The target was an ACT domain-containing protein from a Gemmatimonadota bacterium.

Target sequence: MIARYRLSALMENSSALLLRFFACLVRHRIEILGIACTNPAGSPVYEMELSVRADADHVRRAVKQIGAFVGVVEIDYRMEEDDAPQVPSSRGGS

Starting minibinder sequence: MRSREEIDEMIRRIHPGQIRSWRIIRGAIGLVRSLLEALKEDSERPDAKEAVRFLDEAVRAFDAGDKERAKEALVEALKRILRVLMELEQ

This is the structural model for those sequences.
């Protein structure tokens, strides 16, 4: 079943690890809808949140694999509510 | 010397939403730049070139105070990088 998920990850600030992280998402056919990441000045660590659309099993497998990467401190996911951001406009029923 | 509490209060008062949004945009610029550096041996691929173009657009939008354009450009840059990764994973 394809649904929307929020991934939360804390990982080492390494170009190689970051590339591997996204390559894993691509390999599992995970579509990225939005990204928020912060790296406090001088921090060796990235804090990353992604909104994604994917099959439930694909997200589960990708998160499990990423969680085993050296340099990934933690990763978790949570299903988002299935409300699309575009609510049909209810224009005062004319 | 100002305490951490005083600095945090000052930041919160100025434009808390915009400060927070600009920090996220700056972080995403850093992320895209890091990914493109990791992909520098593939820099001649069309999607890699497009990702560089979108990163440059994001930086210009960031400098111009155009938050929405910067966010859109960063998403497009990342999508191009992901296309390169799809090609490399084959």
């Amino acid at each position: 079943m394809i649904a929307r998920y929020r991934l939360s990850a804390l990982m080492e600030n390494s170009s190689a690890l970051l590339l591997r992280f996204f390559a894993c998402l691509v390999r599992h056919r995970i579509e990225i809808l939005g990204i928020a990441c912060t790296n406090p000045a001088g921090s060796p660590v990235y804090e990353m949140e992604l909104s994604v659309r994917a099959d439930a099993d694909h997200v589960r497998r990708a998160v499990k694999q990423i969680g085993a990467f050296v340099g990934v401190v933690e990763i978790d996911y949570r299903m988002e509510e299935d409300d699309a951001p575009q609510v049909p406009s209810s224009r005062g029923g004319s | 010397m100002r305490s951490r509490e005083e600095i945090d209060e000052m930041i919160r008062r100025i434009h808390p939403g915009q400060i927070r949004s600009w920090r996220i945009i700056r972080g995403a610029i850093g992320l895209v730049r890091s990914l493109l550096e990791a992909l520098k041996e593939d820099s001649e691929r069309p999607d890699a070139k497009e990702a560089v173009r979108f990163l440059d657009e994001a930086v210009r939008a960031f400098d111009a105070g155009d938050k929405e354009r910067a966010k859109e450009a960063l998403v497009e840059a990342l999508k191009r990088i992901l296309r390169v990764l799809m090609e490399l994973e084959q």

All structures and outcomes below came from comparing computed models, and none was measured.

## Lysine 79 to isoleucine

The first swap changed the binder's lysine 79, which grazed target Ile32 from helix 4, to isoleucine. The variant was predicted to bind about as well as its parent, the best design so far, and was set aside. Ile79 found no steady partner, and the pose shifted, separating binder Leu78 from target Phe22 and binder Leu82 from target Val26.

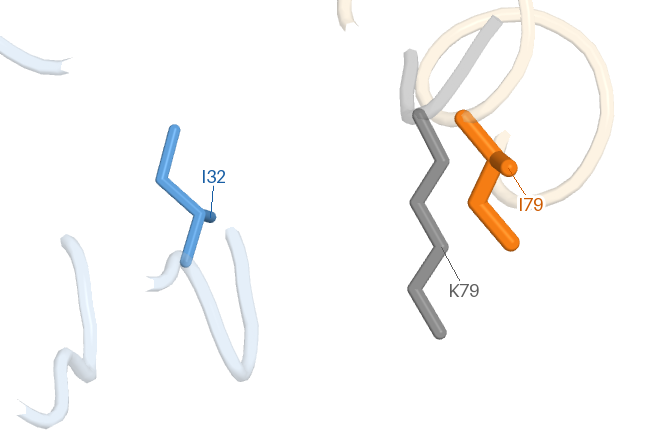
Lysine 79 to isoleucine beside target Ile32, with the old side chain gray, the new one orange and the target blue. These views use one predicted model apiece and draw its polar contacts as dashes; the text follows the consensus of the predictions, so the two can differ.

## Alanine 38 to proline

Alanine 38, resting against target Ser15 and Leu19 from binder helix 2, became proline. Predicted affinity fell, and the parent stayed. The variant could not be placed confidently on the target. Proline lacks the backbone amide hydrogen that a helix uses for bonding, so it may have distorted this contact helix.

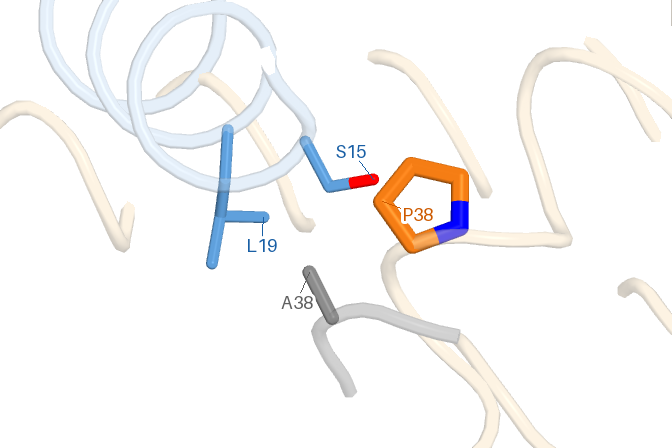
Alanine 38 to proline, overlaid on the parent's pose beside target Ser15 and Leu19.

## Arginine 23 and valine 32 to tyrosine

Arginine 23 and valine 32, in binder helix 2, both became tyrosine. Arg23 had brushed target Cys37 and Thr38, while Val32 had no stable contact. The result was predicted to be a better binder and became the parent.

Tyr23 lightly touched target Cys37, as Tyr32 did target Ile35. The pose shifted, taking binder Leu78 off target Phe22 and binder Leu82 off Phe22 and Val26. These contacts did not explain the gain, and neither swap could be credited alone.

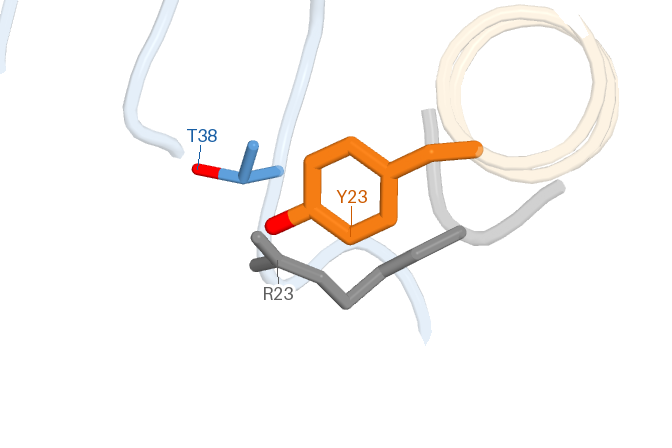
Arginine 23 to tyrosine, with target Thr38.

## Glycine 17 to glutamate

Glycine 17, a binder loop residue with no lasting target contact, became glutamate. The model estimated that binding was essentially unchanged, so glycine stayed. Glu17 also made no steady contact, which probably left its charge with little to act on.

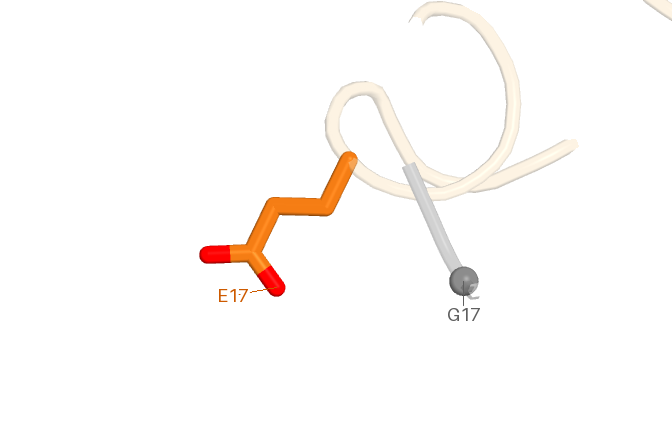
Glycine 17 to glutamate, with the parent overlaid on the new pose and no target residue close enough to draw.

## Leucine 85 to isoleucine

In binder helix 4, leucine 85 lay against target Leu19, Phe22 and Val26 and was swapped to isoleucine. Predicted binding went up sharply, and the swap was carried forward. Ile85 kept those partners and added target Ala23. Isoleucine is the same size as leucine but branches nearer the backbone, a shape that apparently fitted this nonpolar face of the target helix better.

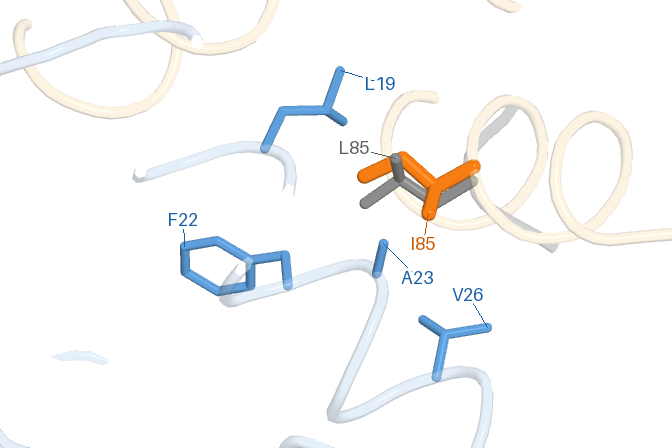
Leucine 85 to isoleucine, with target Leu19, Phe22, Ala23 and Val26.

## Arginine 20 and glutamate 89 to aspartate

The binder's arginine 20 and glutamate 89 both became aspartate. Arg20, in a loop, had no steady partner, while Glu89, in helix 4, touched target Ala23 and formed a salt bridge with Arg27. The pair made for a looser binder in the prediction and was dropped.

In a shifted pose, Asp20 remained unengaged, and Asp89 kept the bridge but lay against Arg27 instead of Ala23. Its shorter reach may have hurt, though the swaps were not tested separately.

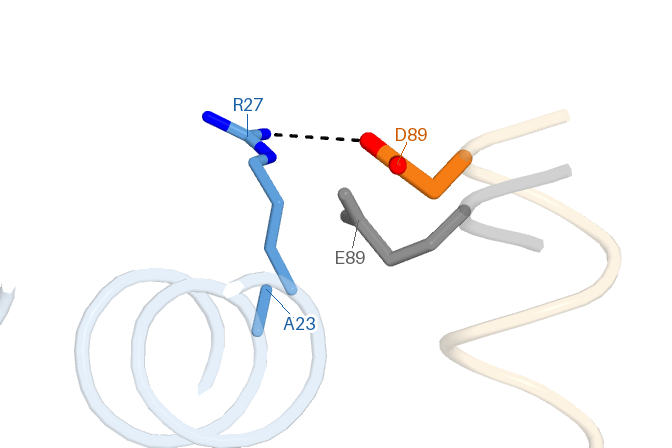
Glutamate 89 to aspartate, with target Ala23 and Arg27.

## Isoleucine 24 to asparagine

Isoleucine 24 in binder helix 2, which covered Ala36 on a target strand, became asparagine. This variant was predicted to bind worse and was not kept. Asn24 moved against target Cys37 and hydrogen-bonded to its backbone. The bond probably did not repay the lost nonpolar contact and the cost of stripping water from an amide.

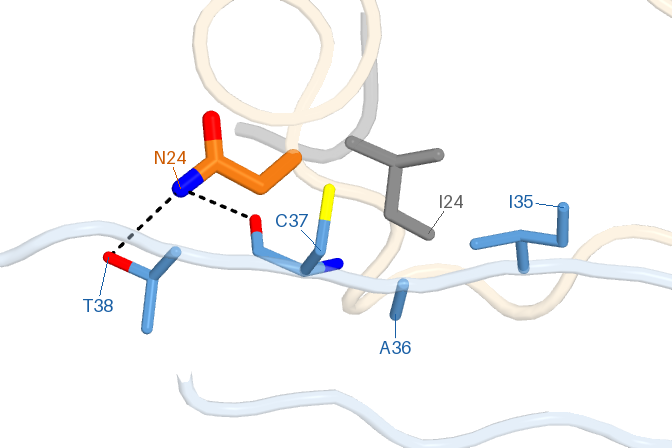
Isoleucine 24 to asparagine, with target Ile35, Ala36, Cys37 and Thr38.

## Leucine 31 to phenylalanine

Leucine 31 in binder helix 2, nestled among target Leu18, Phe22, Ile35, Cys37 and Met48, became phenylalanine. Computed affinity dropped steeply, so leucine stayed. No reliable pose emerged. This hydrophobic site between the target's helix and strands probably lacked room for a rigid aromatic ring.

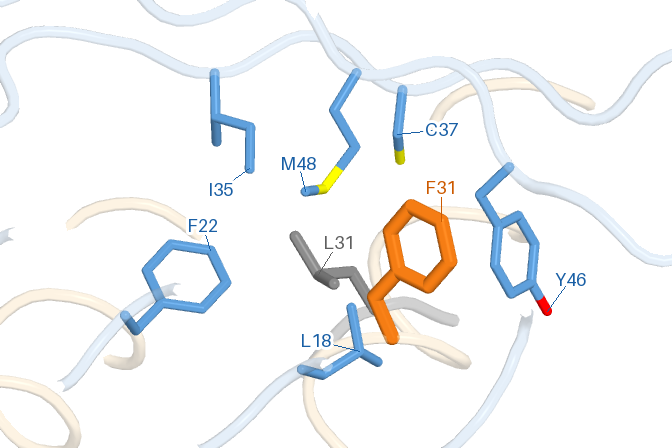
Leucine 31 to phenylalanine, with target Leu18, Phe22, Ile35, Cys37, Tyr46 and Met48.

## Tyrosine 23 to phenylalanine

The binder's tyrosine 23, which skimmed target Cys37 and Thr38 in the parent, became phenylalanine. The model rated this a poorer binder, and tyrosine was retained. Phe23 grazed only Cys37. The two side chains differ by just a hydroxyl, suggesting that this group mattered, although such faint contacts did not show how.

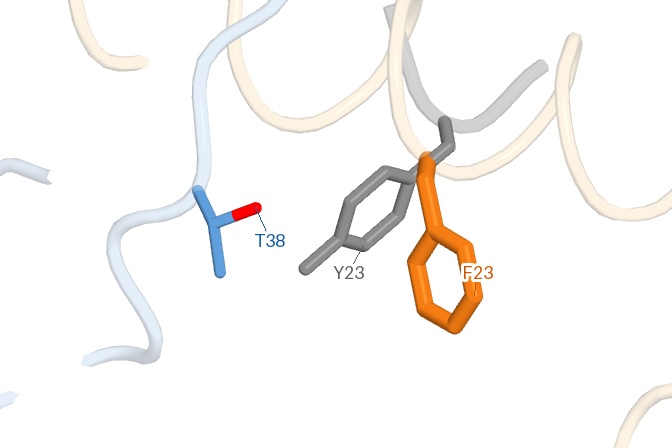
Tyrosine 23 to phenylalanine, with target Thr38.

## Leucine 35 to methionine

Leucine 35 in binder helix 2, pressed against target Leu18, Leu19 and Phe22, became methionine. The model estimated that binding was greatly diminished, and the parent stood. Met35 held on to Phe22 alone. Although also hydrophobic, its flexible, unbranched chain seemed unable to cover the patch as leucine's forked tip had.

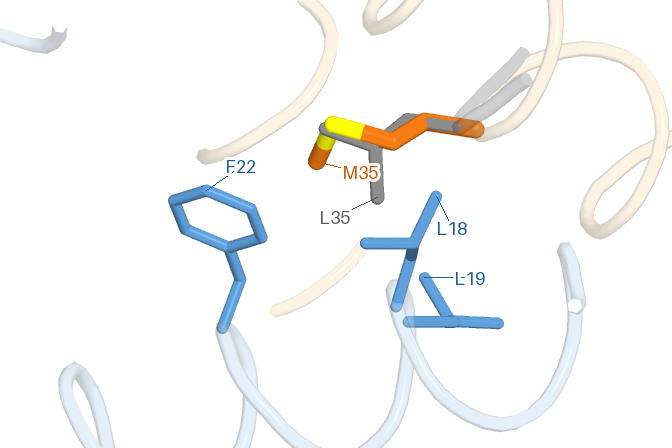
Leucine 35 to methionine, with target Leu18, Leu19 and Phe22.

## Leucine 35 to glutamate

The same binder leucine, seated on target Leu18, Leu19 and Phe22, next became glutamate. Predicted binding was far below the parent's, and the swap was discarded. The model settled on no trustworthy pose, plausibly because burying a charge among nonpolar side chains is costly.

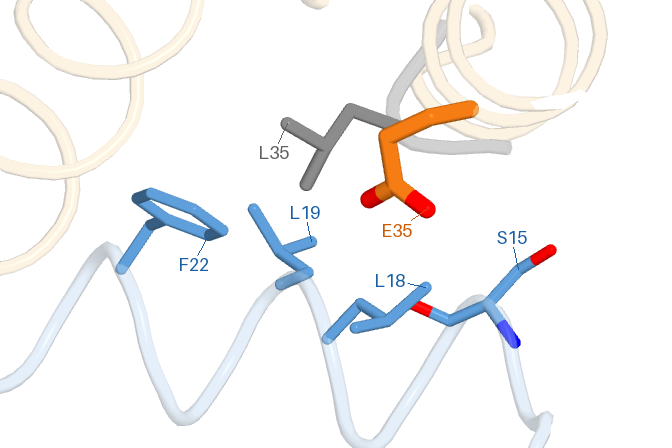
Leucine 35 to glutamate, overlaid on the parent's pose beside target Ser15, Leu18, Leu19 and Phe22.

## Arginine 2 to leucine

Arginine 2, near the binder's amino terminus and without a steady target partner, became leucine. The variant was predicted to be a tighter binder and took over as parent. Leu2 lay against Arg29 in a target loop. Leucine can pack along the hydrocarbon stem of an arginine, whereas a second arginine might have been repelled.

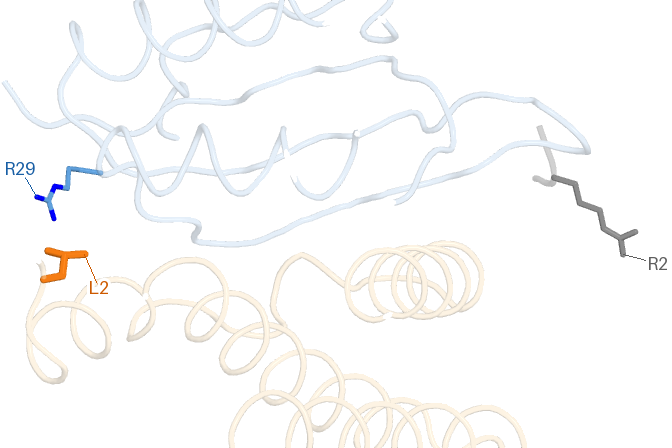
Arginine 2 to leucine beside target Arg29, with the parent overlaid on the new pose.

## Leucine 78 to methionine

Leucine 78, which met target Ile35 from binder helix 4, became methionine. The variant was expected to bind worse, so leucine remained. Met78 still reached Ile35, and binder Met10 gained a contact with target Glu31, so the contacts did not account for the decline.

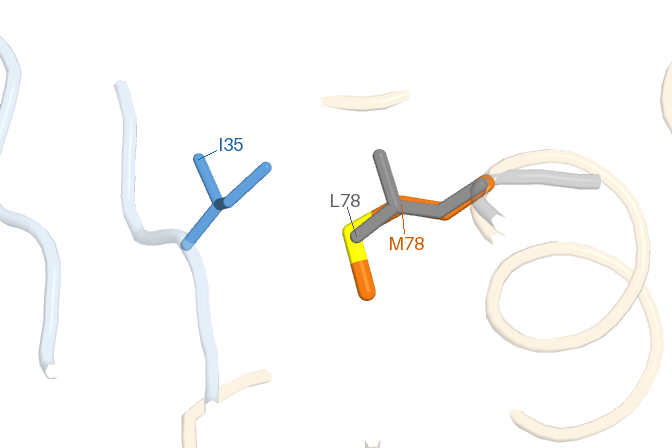
Leucine 78 to methionine, with target Ile35.

## Arginine 13 to lysine

Arginine 13, in a binder loop, became lysine. It had formed a salt bridge with target Glu31 and leaned on Leu33, close to the like charge of target Arg53. Modelled affinity moved down, and arginine stayed. Lys13 touched Glu31 but lost both the bridge and Leu33, suggesting that arginine's reach and broad tip mattered beyond its charge.

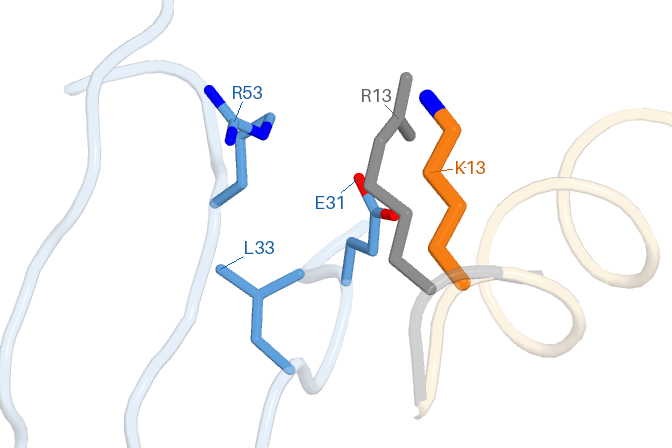
Arginine 13 to lysine, with target Glu31, Leu33 and Arg53.

## Glutamine 18 to arginine

Glutamine 18, a binder loop residue lying over target Gly34, became arginine. This was predicted to be a poorer binder and was set aside. Arg18 made no stable contact, binder Leu2 and Met10 left target Arg29, and binder Arg13 left target Leu33. The longer, charged side chain may have unsettled this whole end of the binder.

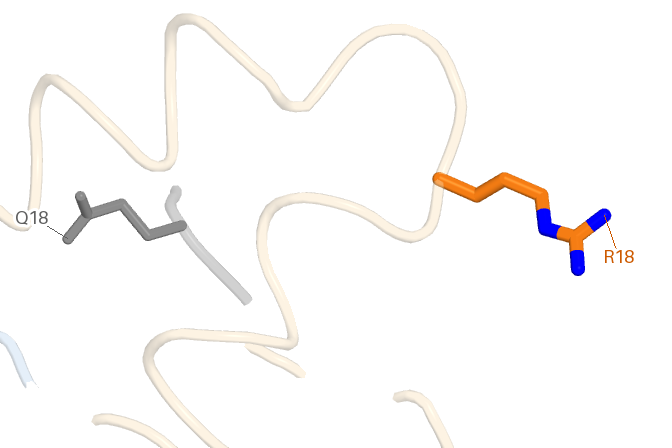
Glutamine 18 to arginine, with the parent overlaid on the new pose and no target residue close enough to draw.

## Histidine 15 to phenylalanine and serine 34 to aspartate

This variant changed the binder's histidine 15 to phenylalanine and serine 34 to aspartate. His15 had brushed target Leu33 from a loop, while Ser34, in helix 2, touched target Ser15 and hydrogen-bonded to Tyr46. The model estimated a large loss of binding, and neither swap was kept.

Phe15 had no steady partner, and binder Met10 lost target Arg29. Asp34 still bonded to Tyr46, touched target Leu18 and made a backbone hydrogen bond with Ser15. A charge beside Leu18 may have been costly, but either swap could have been responsible.

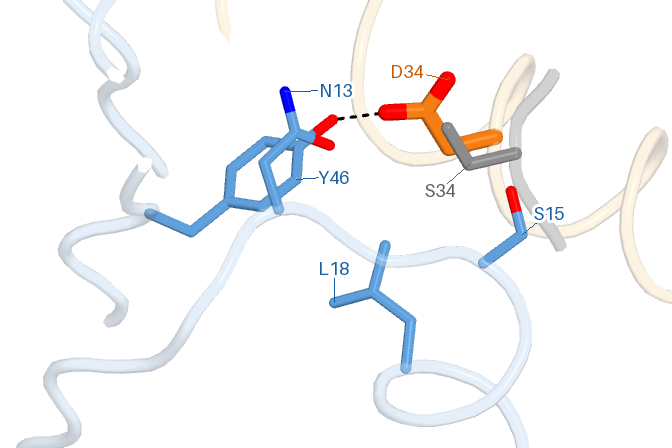
Serine 34 to aspartate, with target Asn13, Ser15, Leu18 and Tyr46.

## Alanine 28 to asparagine

Alanine 28 in binder helix 2, just within reach of target Cys37, became asparagine. Predicted binding rose, making this the new parent. Asn28 hydrogen-bonded to the backbone of target Ile35 and Cys37. Binder Gln18 also gained contact with target Ser51, and binder Leu31 with target Tyr46. The amide probably satisfied an exposed strand edge without sacrificing a large nonpolar side chain, unlike at position 24.

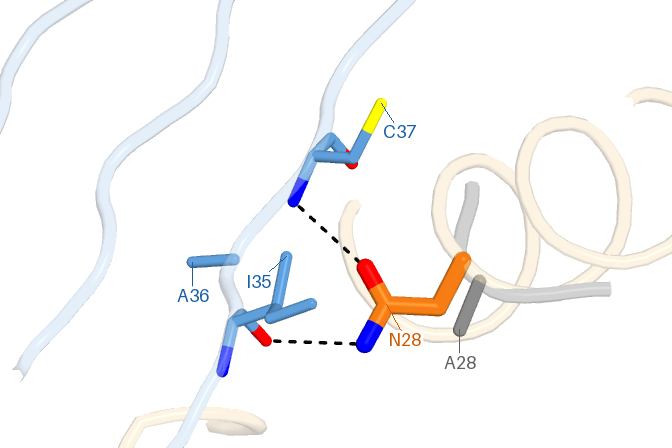
Alanine 28 to asparagine, with target Ile35, Ala36 and Cys37.

## Methionine 1 to glutamate

The binder's methionine 1, in glancing contact with target Arg29, became glutamate. Predicted binding was neither clearly tighter nor looser, so the parent stayed. Glu1 only grazed Arg29, and binder Leu35 lost contact with target Leu19. The chain end may have been too mobile to hold a salt bridge.

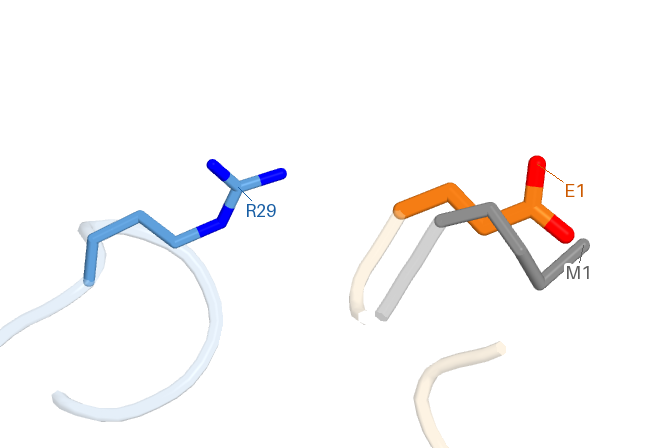
Methionine 1 to glutamate, with target Arg29.

## The resulting design

The best design carried arginine 2 to leucine, arginine 23 to tyrosine, alanine 28 to asparagine, valine 32 to tyrosine and leucine 85 to isoleucine. It was predicted to bind far better than the start, with a confidently modelled interface.

Final sequence: MLSREEIDEMIRRIHPGQIRSWYIIRGNIGLYRSLLEALKEDSERPDAKEAVRFLDEAVRAFDAGDKERAKEALVEALKRILRVIMELEQ

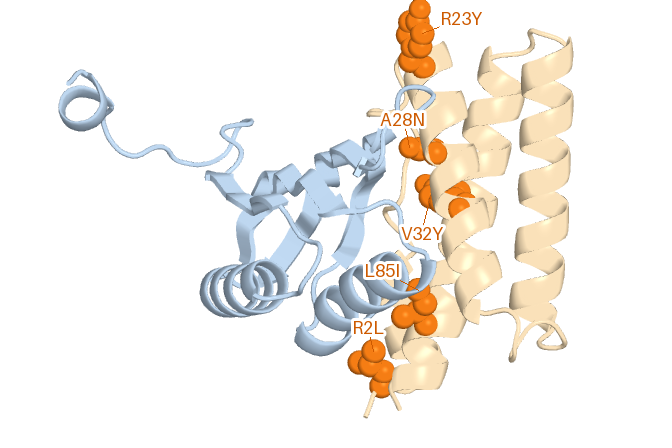
The final complex, with the target pale blue, the binder pale orange and side chains that differ from the start as orange spheres.

The predictions favored closely fitted, branched aliphatic side chains at binder positions 31, 35 and 85, facing the target's Leu18, Leu19, Phe22 and Val26 patch. Leucine suited the first two and isoleucine the third, while binder Ile24 and Leu78 covered the neighboring target strand.

Around that core, they favored binder Asn28 for bonding to the strand's backbone, Gln18 over target Gly34, Arg13 against target Glu31 and Leu2 on target Arg29, with tyrosine preferred to phenylalanine at binder position 23. The best design also kept binder Ser34 bonded to target Tyr46 and binder Glu89 paired with target Arg27, though neither was varied alone.

On the binder, the predictions argued against proline at 38, an aromatic ring at 31, a charge at 35, methionine at 35 or 78, and trading the nonpolar contact at 24 for a hydrogen bond.